# Editing a minibinder against a Sphingobium Aha1-like protein

Target sequence: MYRAFLDAEMMANWRAPEGMTAQVSDFRPQACGGYRMVLHYDDQRNEAFGKSGPGKDAVEVRFAQMLPEEKIVEEVRFVSDDPAFAGVMTLVTTFEKDRDGTRVTFSAHDVPEGISAADHALGMAQSLLNLARLTE

Starting 68-residue minibinder: MELIRAAVEYLFRELDGRPGGEAEVSAEVELRFMRIRVRRRGNRYLIEVTLYIPTPAERRRLRRAAAQ

Computed backbone of the complex, before any changes:
């Protein structure tokens, strides 16, 4: 699980929600490192009847904390001129032993005003399920 | 995914039914392996998604039980 954050290709594969493709660049997987990620909607005519987001999202991420096998803190800034996406969204990932398995928690703090909270929650759930599939 | 989408829709419907303002409100929904919890204050959200990932052996046992 933790190793999935240490590889740019794995990160791109599991982080992207259903229906999107991610590209990760400038990947430096250590504390005070970071990466840049661009998410593209797969060629979806039906979702493009408007517009839900402008067809791609670009973010710059800083690894504020990386505790091996325990916790990762990411400070996320959207690459946008729109004030609705301004500020830093903090993503916290924790790994806890539970019974014989692992309990993984994604937490998003300070979700920007321009992002639908419901859509973001669904995307977080999809990414988490993708991460879980890497252990199969 | 159908179950997760329905859970998210339910969760935000519950939050929409609560008074707005600066008071913090929260709601959560729990599926068998996943919990989604949201706290809202004004228009600011904290979203938390937790997934239990069983061992391969436990996962196989649970799949067999679900097929019966």
């Amino acid at each position: 699980m933790y190793r999935a954050f240490l590889d740019a290709e794995m990160m791109a594969n599991w982080r992207a929600p259903e229906g999107m493709t991610a590209q990760v660049s400038d990947f430096r997987p250590q504390a005070c490192g970071g990466y840049r990620m661009v998410l593209h909607y797969d060629d979806q005519r039906n979702e493009a009847f408007g517009k839900s987001g402008p067809g791609k999202d670009a973010v710059e991420v800083r690894f504020a904390q990386m505790l091996p096998e325990e916790k990762i803190v990411e400070e996320v800034r959207f690459v946008s001129d729109d004030p609705a996406f301004a500020g830093v969204m903090t993503l916290v990932t924790t790994f806890e032993k539970d019974r014989d398995g692992t309990r993984v928690t994604f937490s998003a703090h300070d979700v920007p005003e321009g992002i639908s909270a419901a859509d973001h929650a669904l995307g977080m759930a999809q990414s988490l399920l993708n991460l879980a599939r890497l252990t199969e | 995914m159908e179950l997760i989408r329905a859970a998210v829709e339910y969760l935000f419907r519950e939050l929409d039914g609560r008074p707005g303002g600066e008071a913090e409100v929260s709601a959560e929904v729990e599926l068998r392996f996943m919990r989604i919890r949201v706290r809202r204050r004004g228009n600011r959200y904290l979203i938390e998604v937790t997934l239990y990932i069983p061992t391969p052996a436990e996962r196989r046992r649970l799949r067999r039980a679900a097929a019966q």

The target was an Activator of Hsp90 ATPase homologue 1/2-like C-terminal domain-containing protein from Sphingobium. All structures and binding effects were computed, not measured.

The site combined a strand edge with a neighbouring helix. On the binder's third strand, Ile47, Val49, Leu51 and Ile53 formed backbone hydrogen bonds with target Ala108, Phe106, Val104 and Thr102, respectively. Their side chains met the target helix around Ala121, Met124, Leu128 and Ala132, while the binder's first helix covered target Ala117, Ala118 and Leu129.

## Round 1: N43G and I53L

N43G with I53L left predicted binding about unchanged, so the starting design remained the incumbent, the best so far. Binder Leu53 kept the backbone bond to target Thr102 but lost isoleucine's contacts with target Met1, Val104 and Ala132. Binder loop residue Asn43 had only grazed the target. A new backbone bond between binder Tyr45 and target Asp110 may have offset the losses.

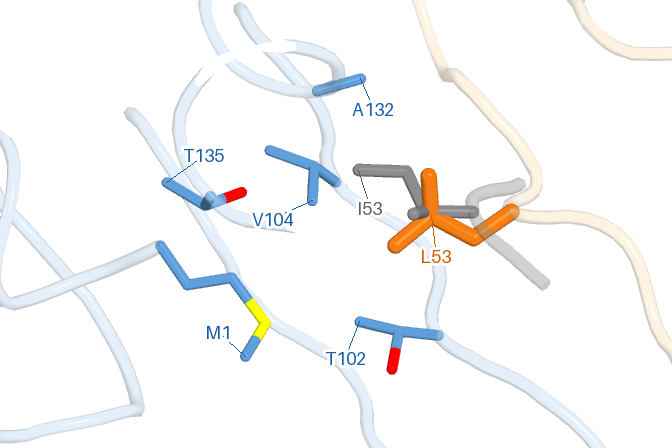
I53L near target Met1, Thr102, Val104 and Ala132, with the old side chain gray, the new one orange and target residues blue. Dashes in these pictures mark polar contacts in a single prediction; the text counts only contacts that most of the models share.

## Round 2: E48I

E48I was predicted to strengthen binding and was carried forward. On the binder's third strand, Glu48 had rested against target Thr105, whereas Ile48 only brushed target Thr105, Phe106 and Ser107. Beta-branched residues favor strands, so isoleucine may have steadied the pairing backbone.

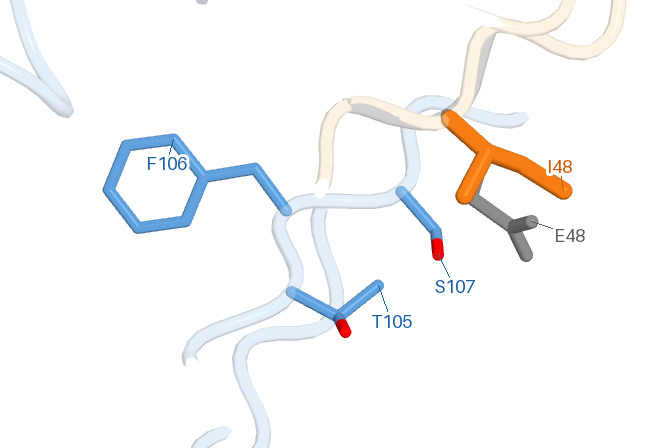
E48I beside target Thr105, Phe106 and Ser107.

## Round 3: R32V and I47L

R32V with I47L scored level with the incumbent and was not kept. Binder Leu47 retained isoleucine's contacts and added packing against target Ala108 and Val111. On the binder's second strand, Val32 gave up a salt bridge to target Glu136 but removed a positive charge near target Arg133. These effects may have cancelled.

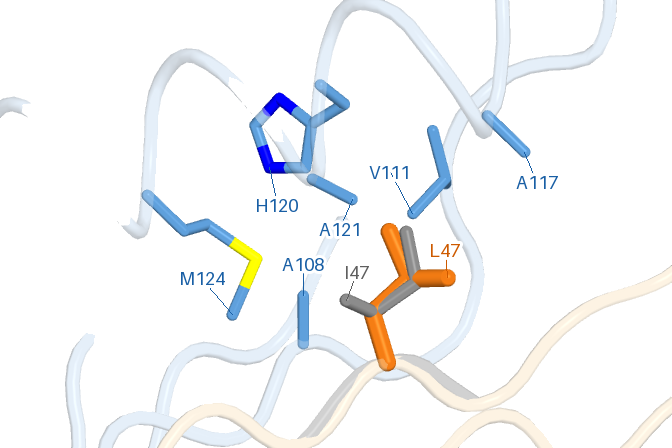
I47L among target Ala108, Val111, Ala117, His120, Ala121 and Met124.

## Round 4: I36G and I47W

With I36G and I47W, predicted affinity fell sharply, and both were discarded. Binder Trp47 still met target Ala121 and Met124 but lost Ala117 and His120. Binder Gly36 lost a faint contact with target Ala125. Tryptophan may have been too bulky, or glycine may have loosened the binder's second strand.

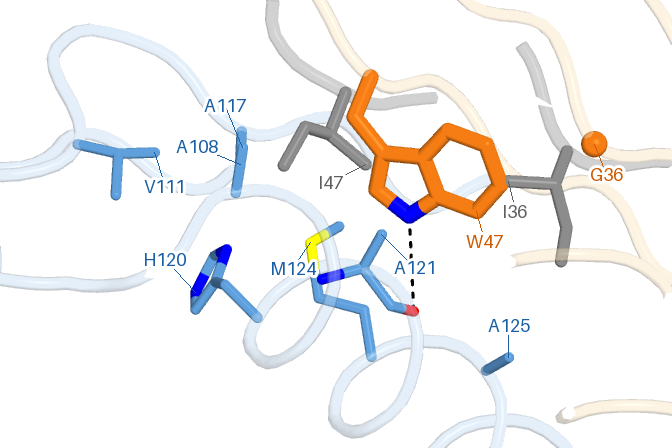
I47W and I36G near target Ala117, His120, Ala121, Met124 and Ala125.

## Round 5: D16E

D16E scored below the incumbent and was dropped. Neither residue at this binder loop position touched the target consistently. Elsewhere, binder Met1 and Val29 left target Leu129, and binder Glu30 lost its salt bridge to target Arg133. The contacts do not explain how the edit led to this.

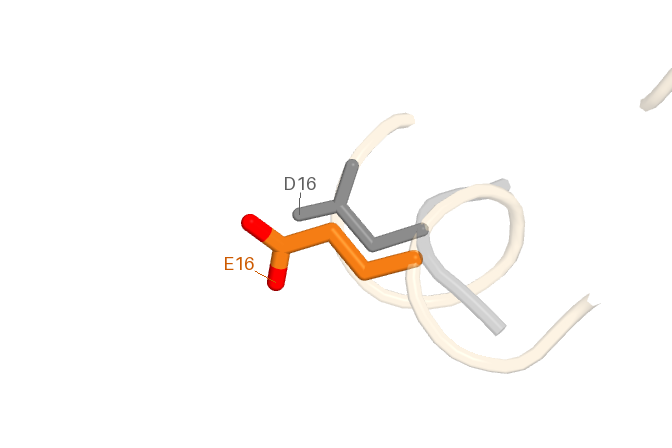
D16E, with no target residue close enough to draw.

## Round 6: M1Y and F12H

M1Y with F12H was expected to reduce affinity, so the incumbent stayed. Binder Tyr1 added hydrogen bonds to target Asn130 and Arg133. In the binder's first helix, Phe12 had covered target Ala117, Ala118 and Ala121, but His12 reached only Ala118. A smaller, more polar ring plausibly suited this alanine patch less well, though neither edit was tested alone.

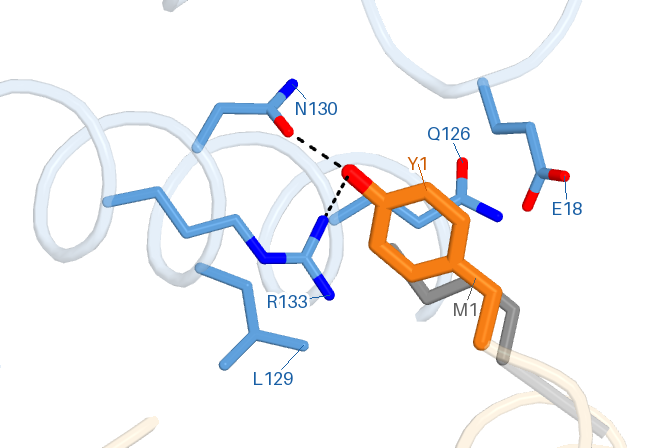
M1Y near target Glu18, Gln126, Leu129, Asn130 and Arg133.

## Round 7: M1S and Y52F

Predicted affinity rose with M1S and Y52F, giving a new incumbent. Binder Ser1 gave up methionine's contacts with target Gln126 and Leu129. Lacking a hydroxyl, binder Phe52 lost the hydrogen bonds to the backbone of target Asp98 and Gly101 and lay along Asp100 through Arg103. Nearby, binder Thr55 gained a backbone bond to target Asp100. That extended pairing may have helped, but neither edit can be credited separately.

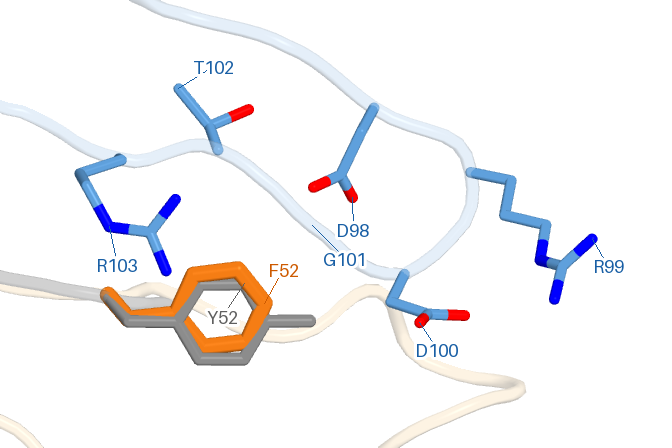
Y52F beside target Asp98 through Arg103.

## Round 8: L11I and F33P

L11I with F33P improved predicted binding, and both were carried forward. Neither position, in the binder's first helix and second strand respectively, had lasting target contact before or after. The benefit was presumably indirect: binder Val8 reached target Ala121, binder Val29 returned to target Leu129, and binder Glu30 regained its salt bridge to target Arg133, although binder Ile4 and Met34 left target Leu129.

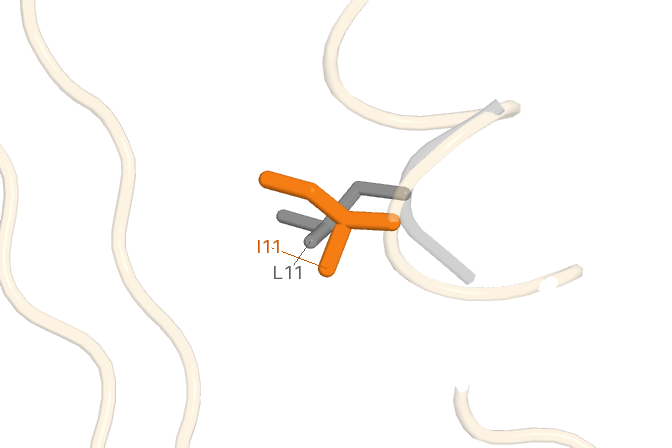
L11I, with no target residue within drawing range.

## Round 9: R44F

R44F made no clear difference to predicted binding and was set aside. On the binder's third strand, Arg44 had only skimmed target Asp110, and Phe44 found no stable partner, so little seemed to be at stake.

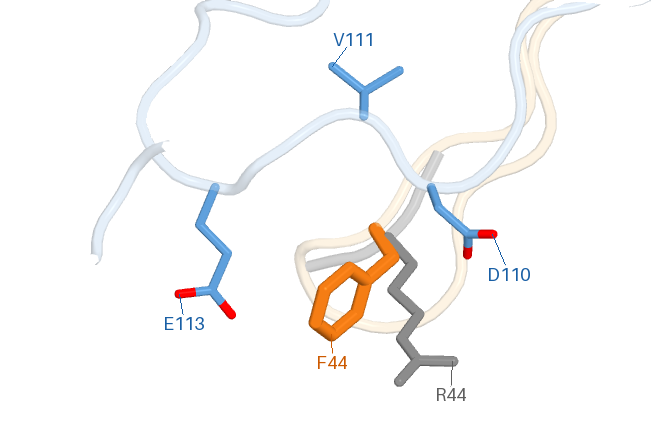
R44F near target Asp110, Val111 and Glu113.

## Round 10: E30D and T50V

E30D with T50V scored about the same as the incumbent, which stayed. The shorter Asp30 in the binder's loop lost both the contact with target Leu129 and the salt bridge to Arg133. Binder Val50 replaced a hydrogen bond to target Thr105 with nonpolar contact. Neither polar interaction appeared indispensable.

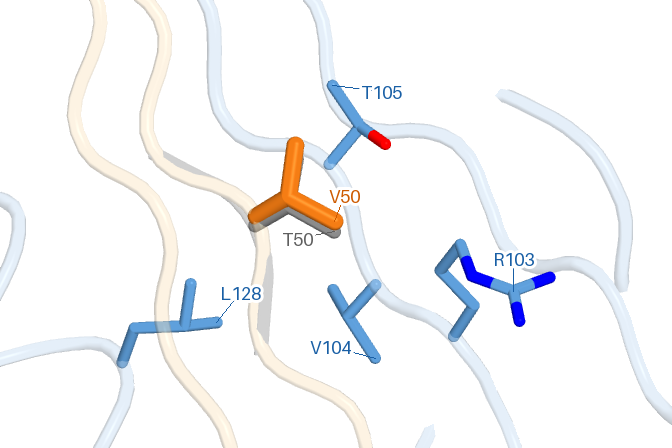
T50V near target Arg103, Val104, Thr105 and Leu128.

## Round 11: I47E and F52E

Predicted affinity held steady with I47E and F52E, and neither was adopted. Binder Glu47 kept its strand pairing and hydrogen-bonded to target His120 and the Ala121 backbone. Binder Glu52 traded broad ring contact for a salt bridge with target Arg103. New polar partners may have compensated for lost packing.

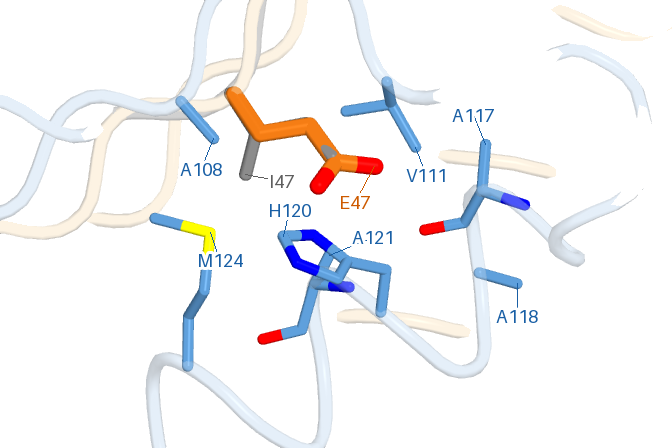
I47E among target Ala108, Ala117, His120, Ala121 and Met124.

## Round 12: E58R

E58R left predicted binding essentially unchanged and was not retained. In the binder's second helix, Arg58 touched target Asp100 as Glu58 had. It removed the like-charge pairing but formed no salt bridge, suggesting that the repulsion had cost little.

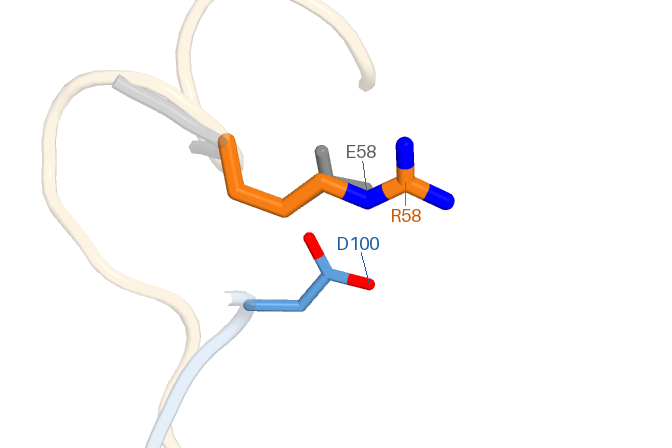
E58R beside target Asp100.

## Round 13: E30V and F52N

E30V with F52N scored far below the incumbent and was rejected. Binder Val30 lost the salt bridge to target Arg133 and scarcely reached Leu129. Binder Asn52 retained only target Arg103 from phenylalanine's broad footprint. This round alone could not divide the blame.

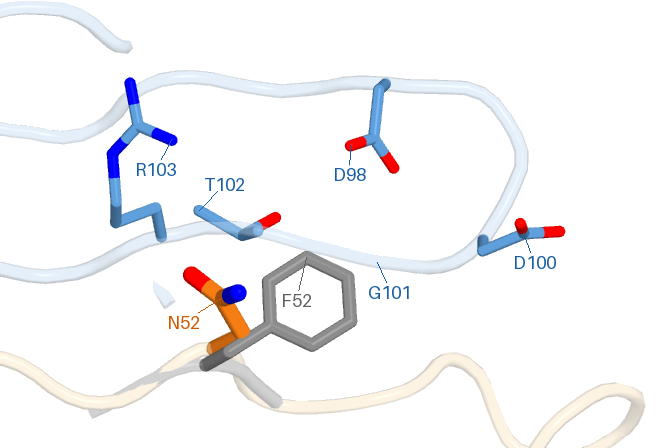
F52N near target Asp98 and Asp100 through Arg103.

## Round 14: R5Q and V8E

R5Q with V8E was predicted to weaken binding greatly, so the incumbent stood. In the binder's first helix, Gln5 preserved contact with target Leu122. Binder Glu8 lost target Ala121 and put negative charge beside target Asp119, while binder Phe12 left target Ala117 and Ala118. Charge on this nonpolar patch was the likelier cause, though it was not isolated.

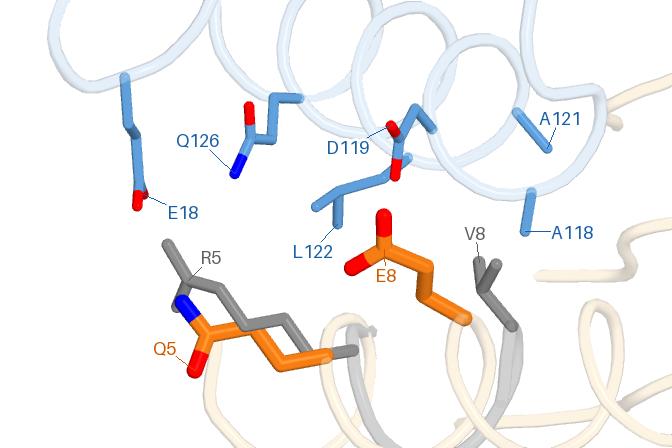
V8E and R5Q near target Ala118, Asp119, Ala121 and Leu122.

## Round 15: F52N

F52N alone scored on a par with the incumbent and was not kept. Binder Asn52 only grazed target Thr102 and Arg103, so the ring's wider contacts seemed dispensable. This pointed to E30V, alone or in combination, as the source of the fall in round 13.

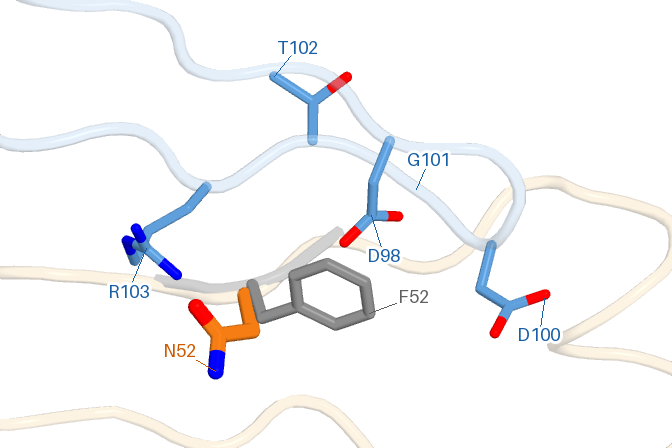
F52N beside target Asp98, Asp100, Gly101, Thr102 and Arg103.

## Round 16: F12M and E30F

Predicted binding was reduced by F12M with E30F, and both were dropped. Binder Met12 kept target Ala117 and Ala118 but missed Ala121, while binder Phe30 lost target Leu129 and Arg133. Aspartate had lost those same contacts without a net penalty, so a nonpolar residue at position 30 may have mattered more than the missing salt bridge. Either edit could have contributed.

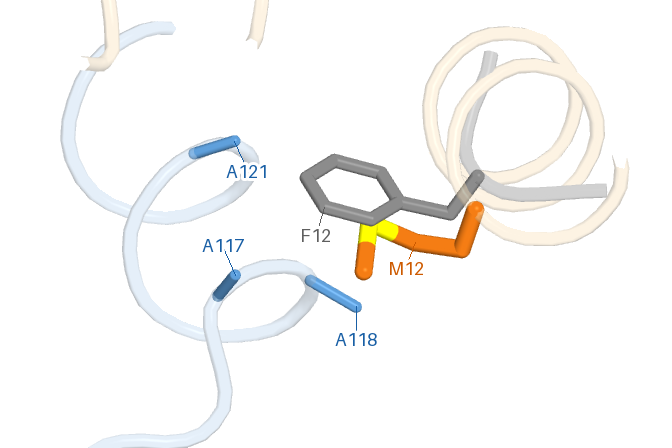
F12M beside target Ala117, Ala118 and Ala121.

## The final design

The best design came from round 8 and carried M1S, L11I, F33P, E48I and Y52F. It scored far above the start, with a confidently predicted interface.

Final sequence: SELIRAAVEYIFRELDGRPGGEAEVSAEVELRPMRIRVRRRGNRYLIIVTLFIPTPAERRRLRRAAAQ

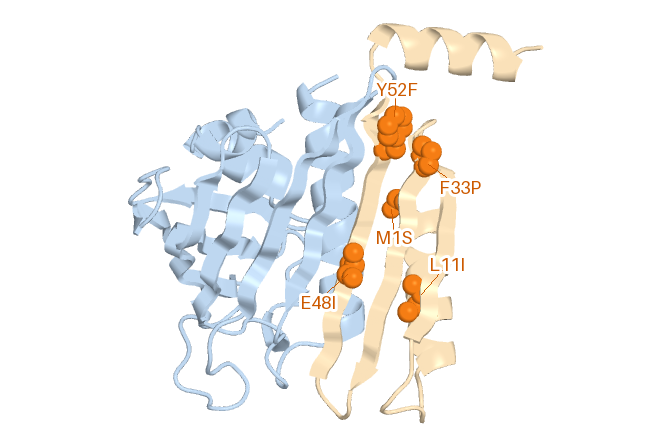
The final complex, with the target pale blue, the binder pale orange and side chains that differ from the start as orange spheres.

## What this target wants from a binder

The predictions favor a binder strand paired with target Thr102 through Ala108, with medium-sized nonpolar side chains at binder positions 47, 49, 51 and 53 facing the target helix. In paired edits, position 47 also tolerated leucine or a hydrogen-bonding glutamate; positions 49 and 51 were never varied. Isoleucine is preferred to glutamate at 48, while 52 accepts varied chemistry.

Over the target's alanine patch, the predictions favor keeping the binder's nonpolar Val8 and aromatic Phe12. They also favor an acidic residue at binder position 30. Paired edits suggest avoiding negative charge at 8, histidine or methionine at 12, nonpolar residues at 30, and tryptophan at 47 with glycine at 36. Positions away from the target deserve attention too: the predictions favor keeping binder Asp16 and combining Ile11 with Pro33.